Scientist: The target is dynein light chain from Guillardia theta, with this sequence: MNYPLVRVRGEQRACYGSDLSAYKHTDMKEEMRAEAVEVIVSSVEKFQNKYDLAAKVVKETMDKKFAPNWHCIIGQGFGFEVMCERNSLLYMFLNGNLAILLFKF

The starting design is a 93-residue minibinder: MKTITVNFKSFKELLEFLEKNKDSADPKDPPFAPPSYKKKEKAEYQYIRKLSDNRIRLTRALYENGKEYILGSAEIEIFSPNVSISLPIPEAE

Predicted starting complex, target first:
């Protein structure tokens, strides 16, 4: 309860993509965002189609760099409603249709 | 609270894991929920509730003097079987 919580909602259905940009939403400060994106991109690239391993490495790396209790979800076709720490949420897309949701609470 | 990272390559795996790891004989209790009557002055817990066959809610809460204060929550709805989830799961103590 030391940090204000923010409520963020978003979704991606399994769709034939027209909106393939890298970002959809983040409230992270620029430095944290840059680190998070680098970790996400390198982990997804390293593990390719094994996104459970990529999500694990992303979460564990963020726990080391920015203190514990990060959560990472990677996939094609999920929605979310999150109440998390301010400045901790990143929702981005890679490869046109791969969604990555990263947040801390 | 100490946690370990558990990975699920599909939502079905997650649901199976949650069913196997219930903390209570009551089928309505969420897995990894704090014991109902622990006499701790202050404790943080994280638990996961299945809302339907395609929805879960992860909650982190502070329990203090028998009251619950929500520190954060995530409701995830799955539209496709190909969603991987990496979660911090509380260690048994």

Where does it sit?

Colleague: Along two target strands. Binder strand 4 pairs with the stretch from target G79 to M83, and binder strand 5 with target C72 to I74, beside the target helix bearing D52, A55 and K59. Nothing here is measured in a lab; structures and outcomes alike are computed predictions.

Scientist: True or false: T to S at position 59 with S to Q at position 73 is predicted to outperform the start.

Colleague: True, and this becomes the parent, the design that further substitutions build on. Binder Q73 keeps serine's backbone hydrogen bond with target M83, while S59 grazes target F105, where threonine had no steady contact. Binder P88 gains target N69, and L58 eases away from target H71 and F105. These shifts don't clearly explain the gain.

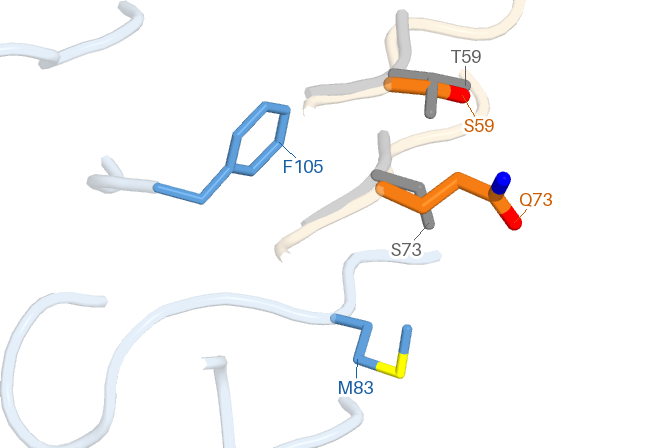
Binder S to Q at 73 and T to S at 59, with old side chains gray, new ones orange, and target M83 and F105 blue. Throughout, dashed lines are the polar contacts of just the one model drawn; only those that persist from model to model count as bonds in the text.

Scientist: Would it bind better or worse after L to W at position 71 and P to F at position 88?

Colleague: Worse, by prediction. Binder L71 rests against target M1 and Y3, whereas tryptophan only brushes target L5. Phenylalanine keeps proline's contact with target K59 but loses N69 and H71. Either ring may be too bulky.

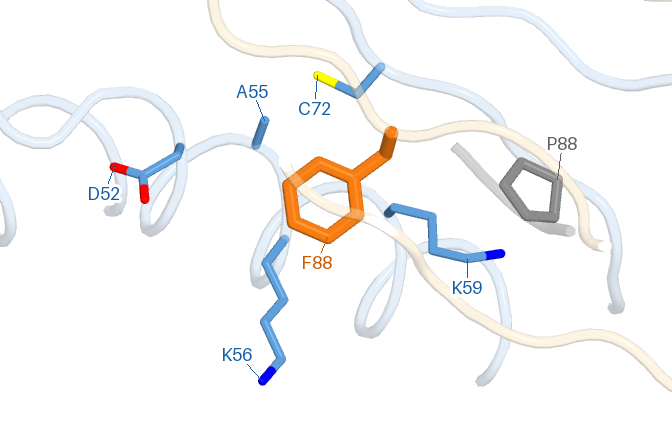
Binder P to F at 88 near target K56 and K59, with the old binder laid onto the new pose.

Scientist: Tell me if F to Y at position 8 with A to G at position 74 compromises binding.

Colleague: Yes, predicted binding suffers badly. Either ring at 8 only skims target D52. Binder A74, however, nestles against target V82 and F103, and glycine leaves just faint contacts. Losing that methyl group and loosening the strand is the likelier cause, though the round doesn't isolate it.

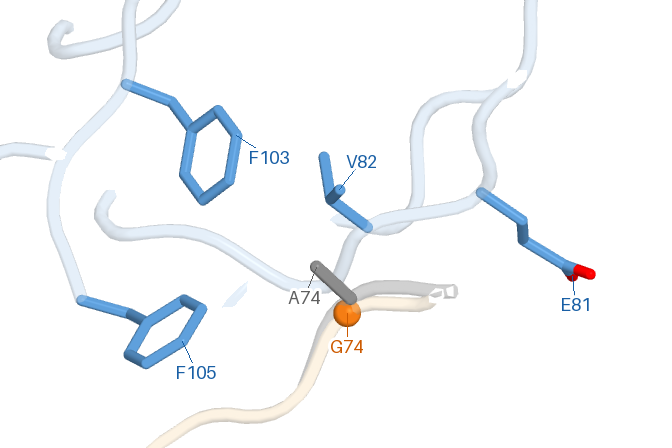
Binder A to G at 74, with target E81, V82, F103 and F105.

Scientist: What is the expected outcome of G to L at position 72 with S to Q at position 80?

Colleague: Likely much weaker binding than the parent's. Leucine reaches target Y3, L5 and F105, where glycine made little contact. Glutamine keeps the backbone bond to target G77 and leans against it, while binder P88 loses target K59. The added contacts don't explain the drop; perhaps position 72 needs glycine's flexibility.

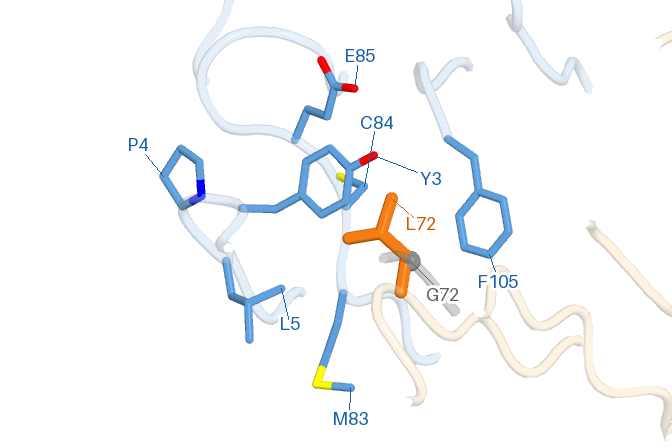
Binder G to L at 72, with target Y3, L5, M83 and F105.

Scientist: True or false: I to L at position 70 with E to Q at position 77 would beat the parent.

Colleague: False, it is predicted to underperform. Leucine sits more firmly against target M83, and glutamine preserves the backbone bond to target G79. Binder P88 loses target N69, but the contacts offer no clear cause.

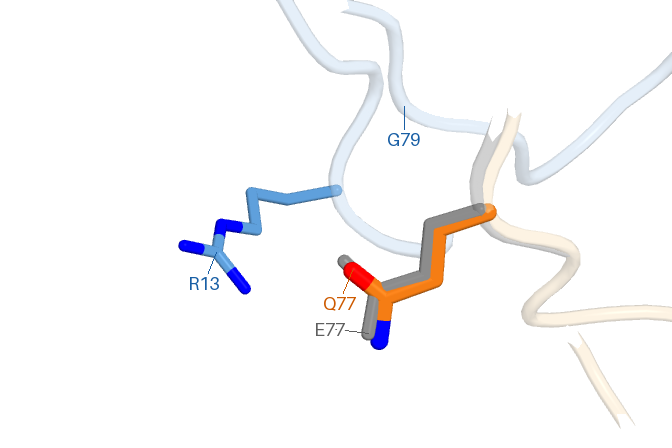
Binder E to Q at 77, with target R13 and G79.

Scientist: Better or worse after F to N at position 8 and I to F at position 76?

Colleague: Worse, as modelled. Binder F76 presses against target I73, F80 and F103, a hydrophobic patch isoleucine hardly reached. But N8 has no steady contact, and its binder neighbours N7 and K9 lose target K56 and D52. Disturbing strand 1 may outweigh the new packing.

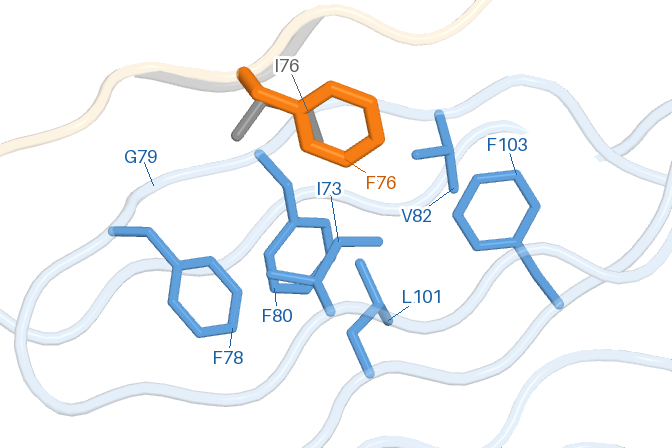
Binder I to F at 76, with target I73, F80 and F103.

Scientist: Does L to Y at position 58 with S to Q at position 86 compromise binding?

Colleague: Yes, in the prediction. Tyrosine makes fuller contact with target H71 and F105 than leucine did. Glutamine hydrogen-bonds to the backbone of target A55, but serine's backbone bond to target C72 is gone. Reaching the helix may be a poor trade for strand pairing.

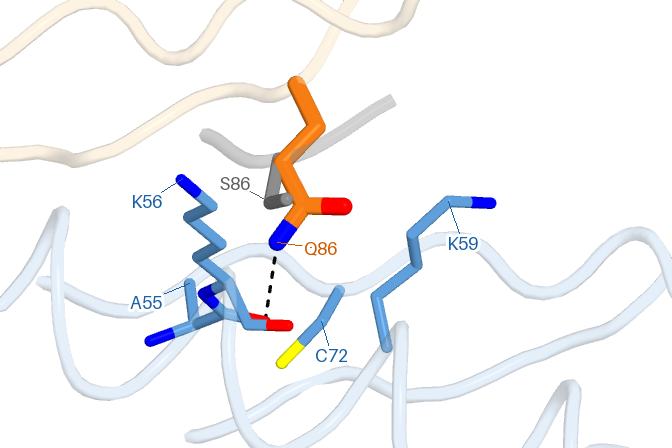
Binder S to Q at 86, with target A55, K56, K59 and C72.

Scientist: Give me the expected outcome of R to Y at position 60 with L to F at position 71.

Colleague: Likely impaired relative to the parent. Tyrosine still touches target F105 but loses arginine's hydrogen bond to its backbone. That residue ends the target chain, where a positive side chain could suit the carboxylate. Binder F71 also gives up target M1 and Y3, as tryptophan did.

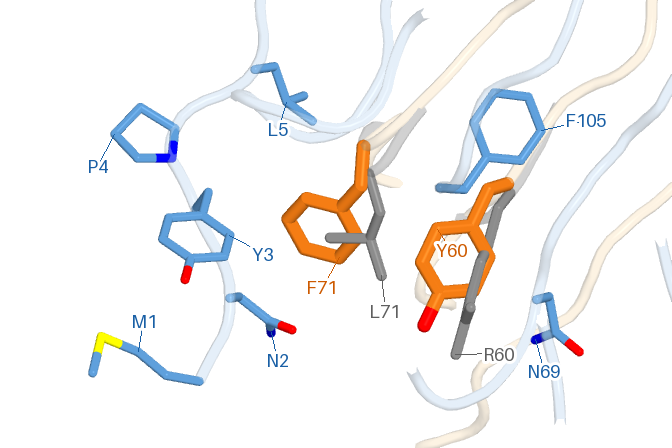
Binder L to F at 71 and R to Y at 60, with target M1, Y3, L5 and F105.

Scientist: True or false: L to V at position 71 with Q to S at position 73 would outperform the parent.

Colleague: False, computed binding is weaker. The shorter valine retains target Y3 but not M1, and serine keeps the backbone bond to target M83. Binder A74 also loses target V82. Leucine's reach may matter, though undoing the earlier substitution at 73 could contribute.

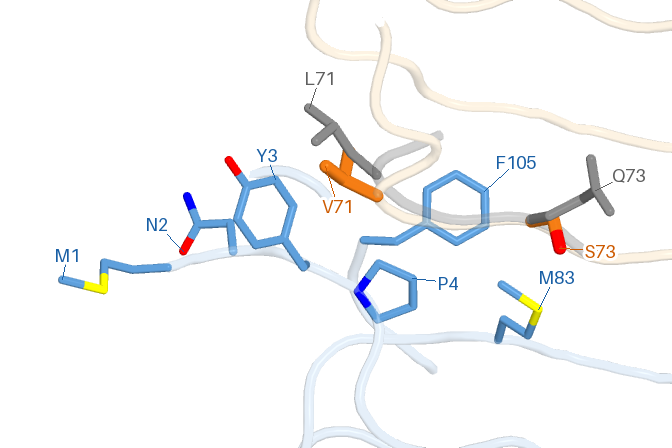
Binder L to V at 71 and Q to S at 73, with target M1, Y3 and M83.

Scientist: Would binding be better or worse after E to A at position 77 and V to E at position 83?

Colleague: Far worse, the prediction says. Alanine maintains the backbone bond to target G79. Binder V83 lies against target G75 and F78; glutamate loses F78 and hydrogen-bonds to the backbone of target Q76 and G77. Those bonds probably can't repay the cost of putting a charge in a greasy spot.

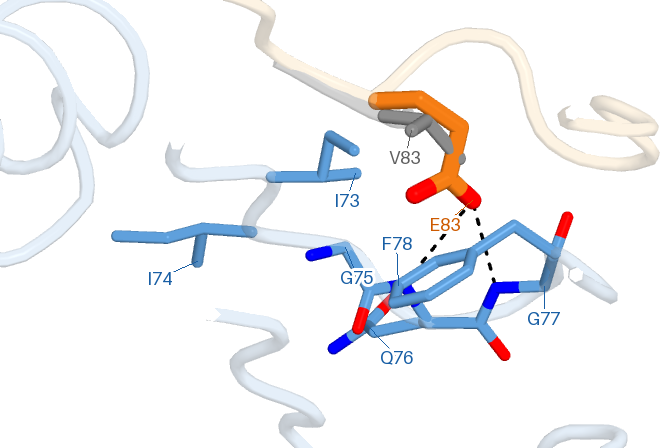
Binder V to E at 83, with target G75, Q76, G77 and F78.

Scientist: Tell me if F to M at position 8 with I to V at position 85 hurts binding.

Colleague: Yes, it is expected to. Valine still meets target I73, though with less hydrophobic surface to offer. Methionine loses the faint touch on target D52, and binder K9 loses D52 too, as in both earlier rounds that changed position 8. Binder F8 may hold that loop in place.

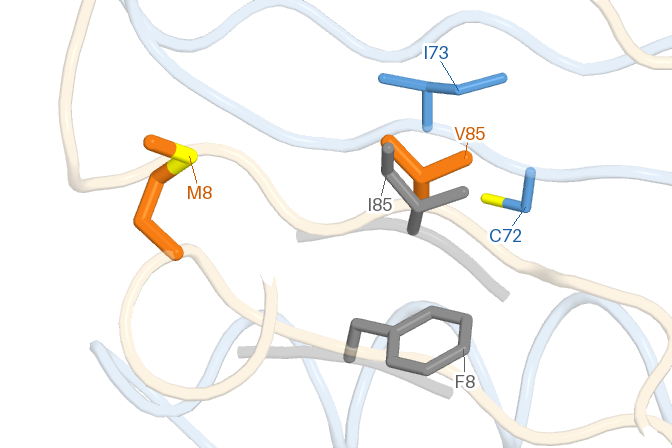
Binder I to V at 85 and F to M at 8, with target C72 and I73.

Scientist: What is predicted for F to D at position 79 with S to D at position 86?

Colleague: Likely a severe loss of binding. Binder F79 spreads across target Q12, R13 and G77 through G79, while aspartate keeps only the backbone bond to G77. Binder D86 hydrogen-bonds to target H71 but no longer pairs with target C72. Both losses plausibly contribute.

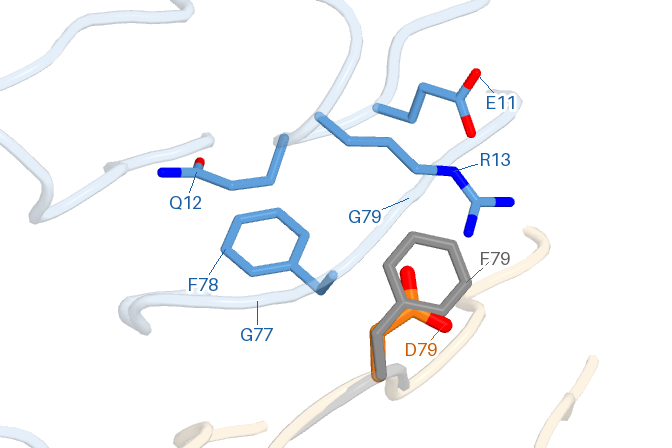
Binder F to D at 79, with target Q12, R13, G77, F78 and G79.

Scientist: True or false: E to H at position 75 with P to T at position 88 would beat the parent.

Colleague: False, they are predicted to tie, so the parent stays. Histidine keeps the backbone bond to target E81 and removes a like-charge pairing with it. Threonine adds hydrogen bonds to target K59, W70 and H71. However, binder A74 loses target V82 and binder V83 loses target G75, which may offset those gains.

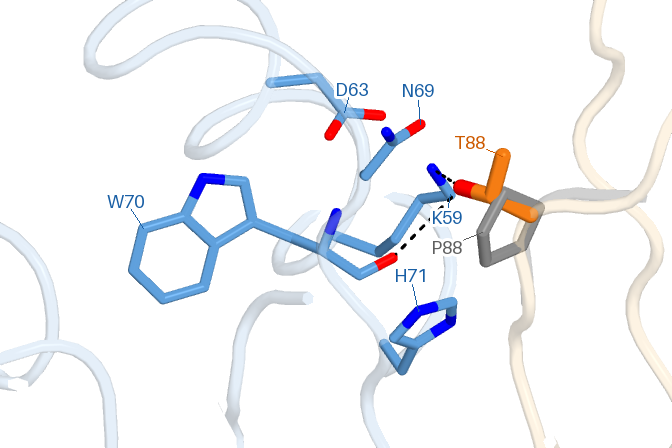
Binder P to T at 88, with target K59, N69, W70 and H71.

Scientist: Better or worse after E to D at position 77 and S to K at position 86?

Colleague: Much worse, as computed. Both positions keep their backbone bonds, and aspartate adds contact with target G79. Where serine's neighbour on the helix was target A55, lysine also reaches K56 and K59, and binder T5 loses K59. Crowding and repulsion among the lysines are plausible causes.

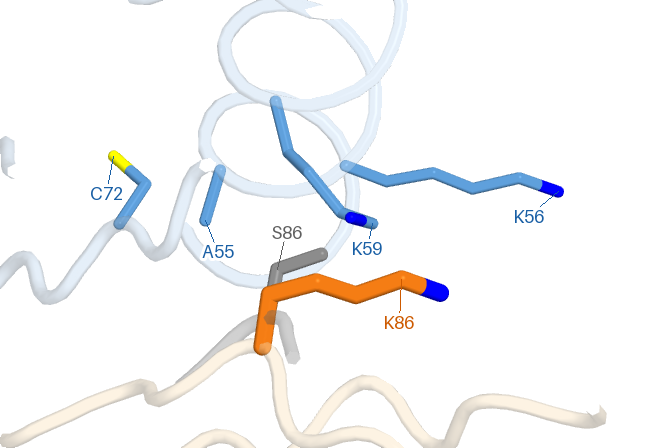
Binder S to K at 86, with target A55, K56, K59 and C72.

Scientist: Does S to A at position 84 with P to S at position 88 compromise binding?

Colleague: It doesn't; predicted binding strengthens, and this becomes the parent. Alanine gives up a hydrogen bond to target D52 but stays against Y51 and D52, still paired with target I74. Binder S88 hydrogen-bonds to target K59 and H71, which proline merely touched. Threonine made similar bonds in a round that tied, so the credit can't go to position 88 alone.

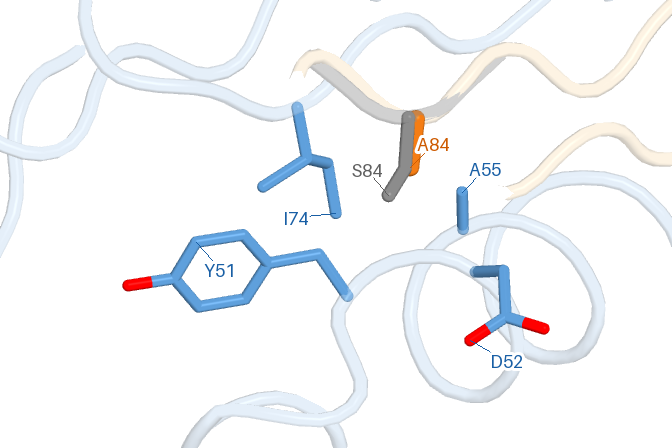
Binder S to A at 84, with target Y51, D52, A55 and I74.

Scientist: Report the expected outcome of S to T at position 59 with L to F at position 87.

Colleague: Likely impaired relative to the new parent. Threonine loses serine's light touch on target F105, while phenylalanine keeps leucine's contact with target H71 and adds I73. The contacts leave the decline unexplained.

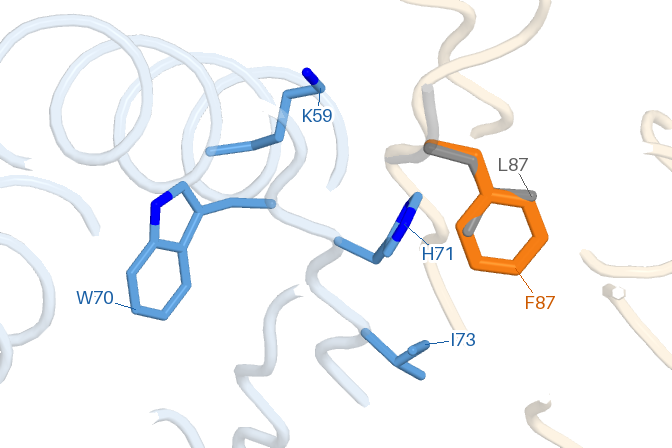
Binder L to F at 87, with target H71 and I73.

Scientist: Which design comes out best overall?

Colleague: The one carrying S59, Q73, A84 and S88, predicted to bind far better than the start, with a confidently modelled interface: MKTITVNFKSFKELLEFLEKNKDSADPKDPPFAPPSYKKKEKAEYQYIRKLSDNRIRLSRALYENGKEYILGQAEIEIFSPNVAISLSIPEAE

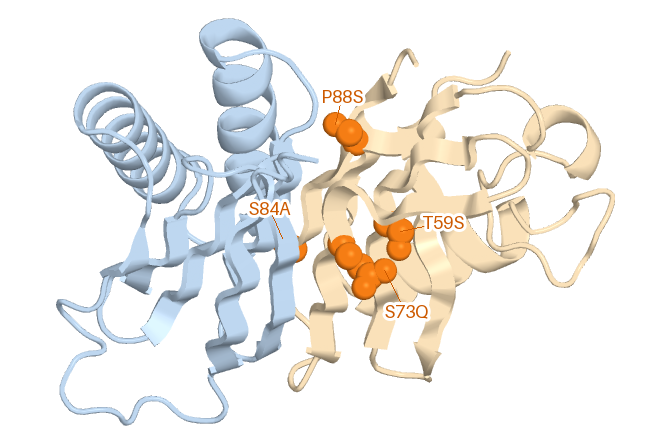
The final complex, with the target pale blue, the binder pale orange, and side chains that differ from the start as orange spheres.

Scientist: So what does this target want from a binder?

Colleague: The predictions favor backbone pairing along both target strands, through binder positions 73, 75 and 77 on one side and 84 and 86 on the other. Side-chain preferences are inferences, since the substitutions come in pairs. They point to an aromatic ring at 79 beside target Q12 and R13, a compact hydrophobic residue at 83 against target F78, and alanine at 74 against target F103. Near the target helix, they favor small residues: alanine at 84 and serine at 86 and 88. They also favor keeping binder F8, R60, L71 and G72.

They disfavor negative charge at 79 or 83, long or charged side chains at 86, and aromatic bulk at 71, 76 or 87. Larger side chains often add contacts here without improving predicted binding.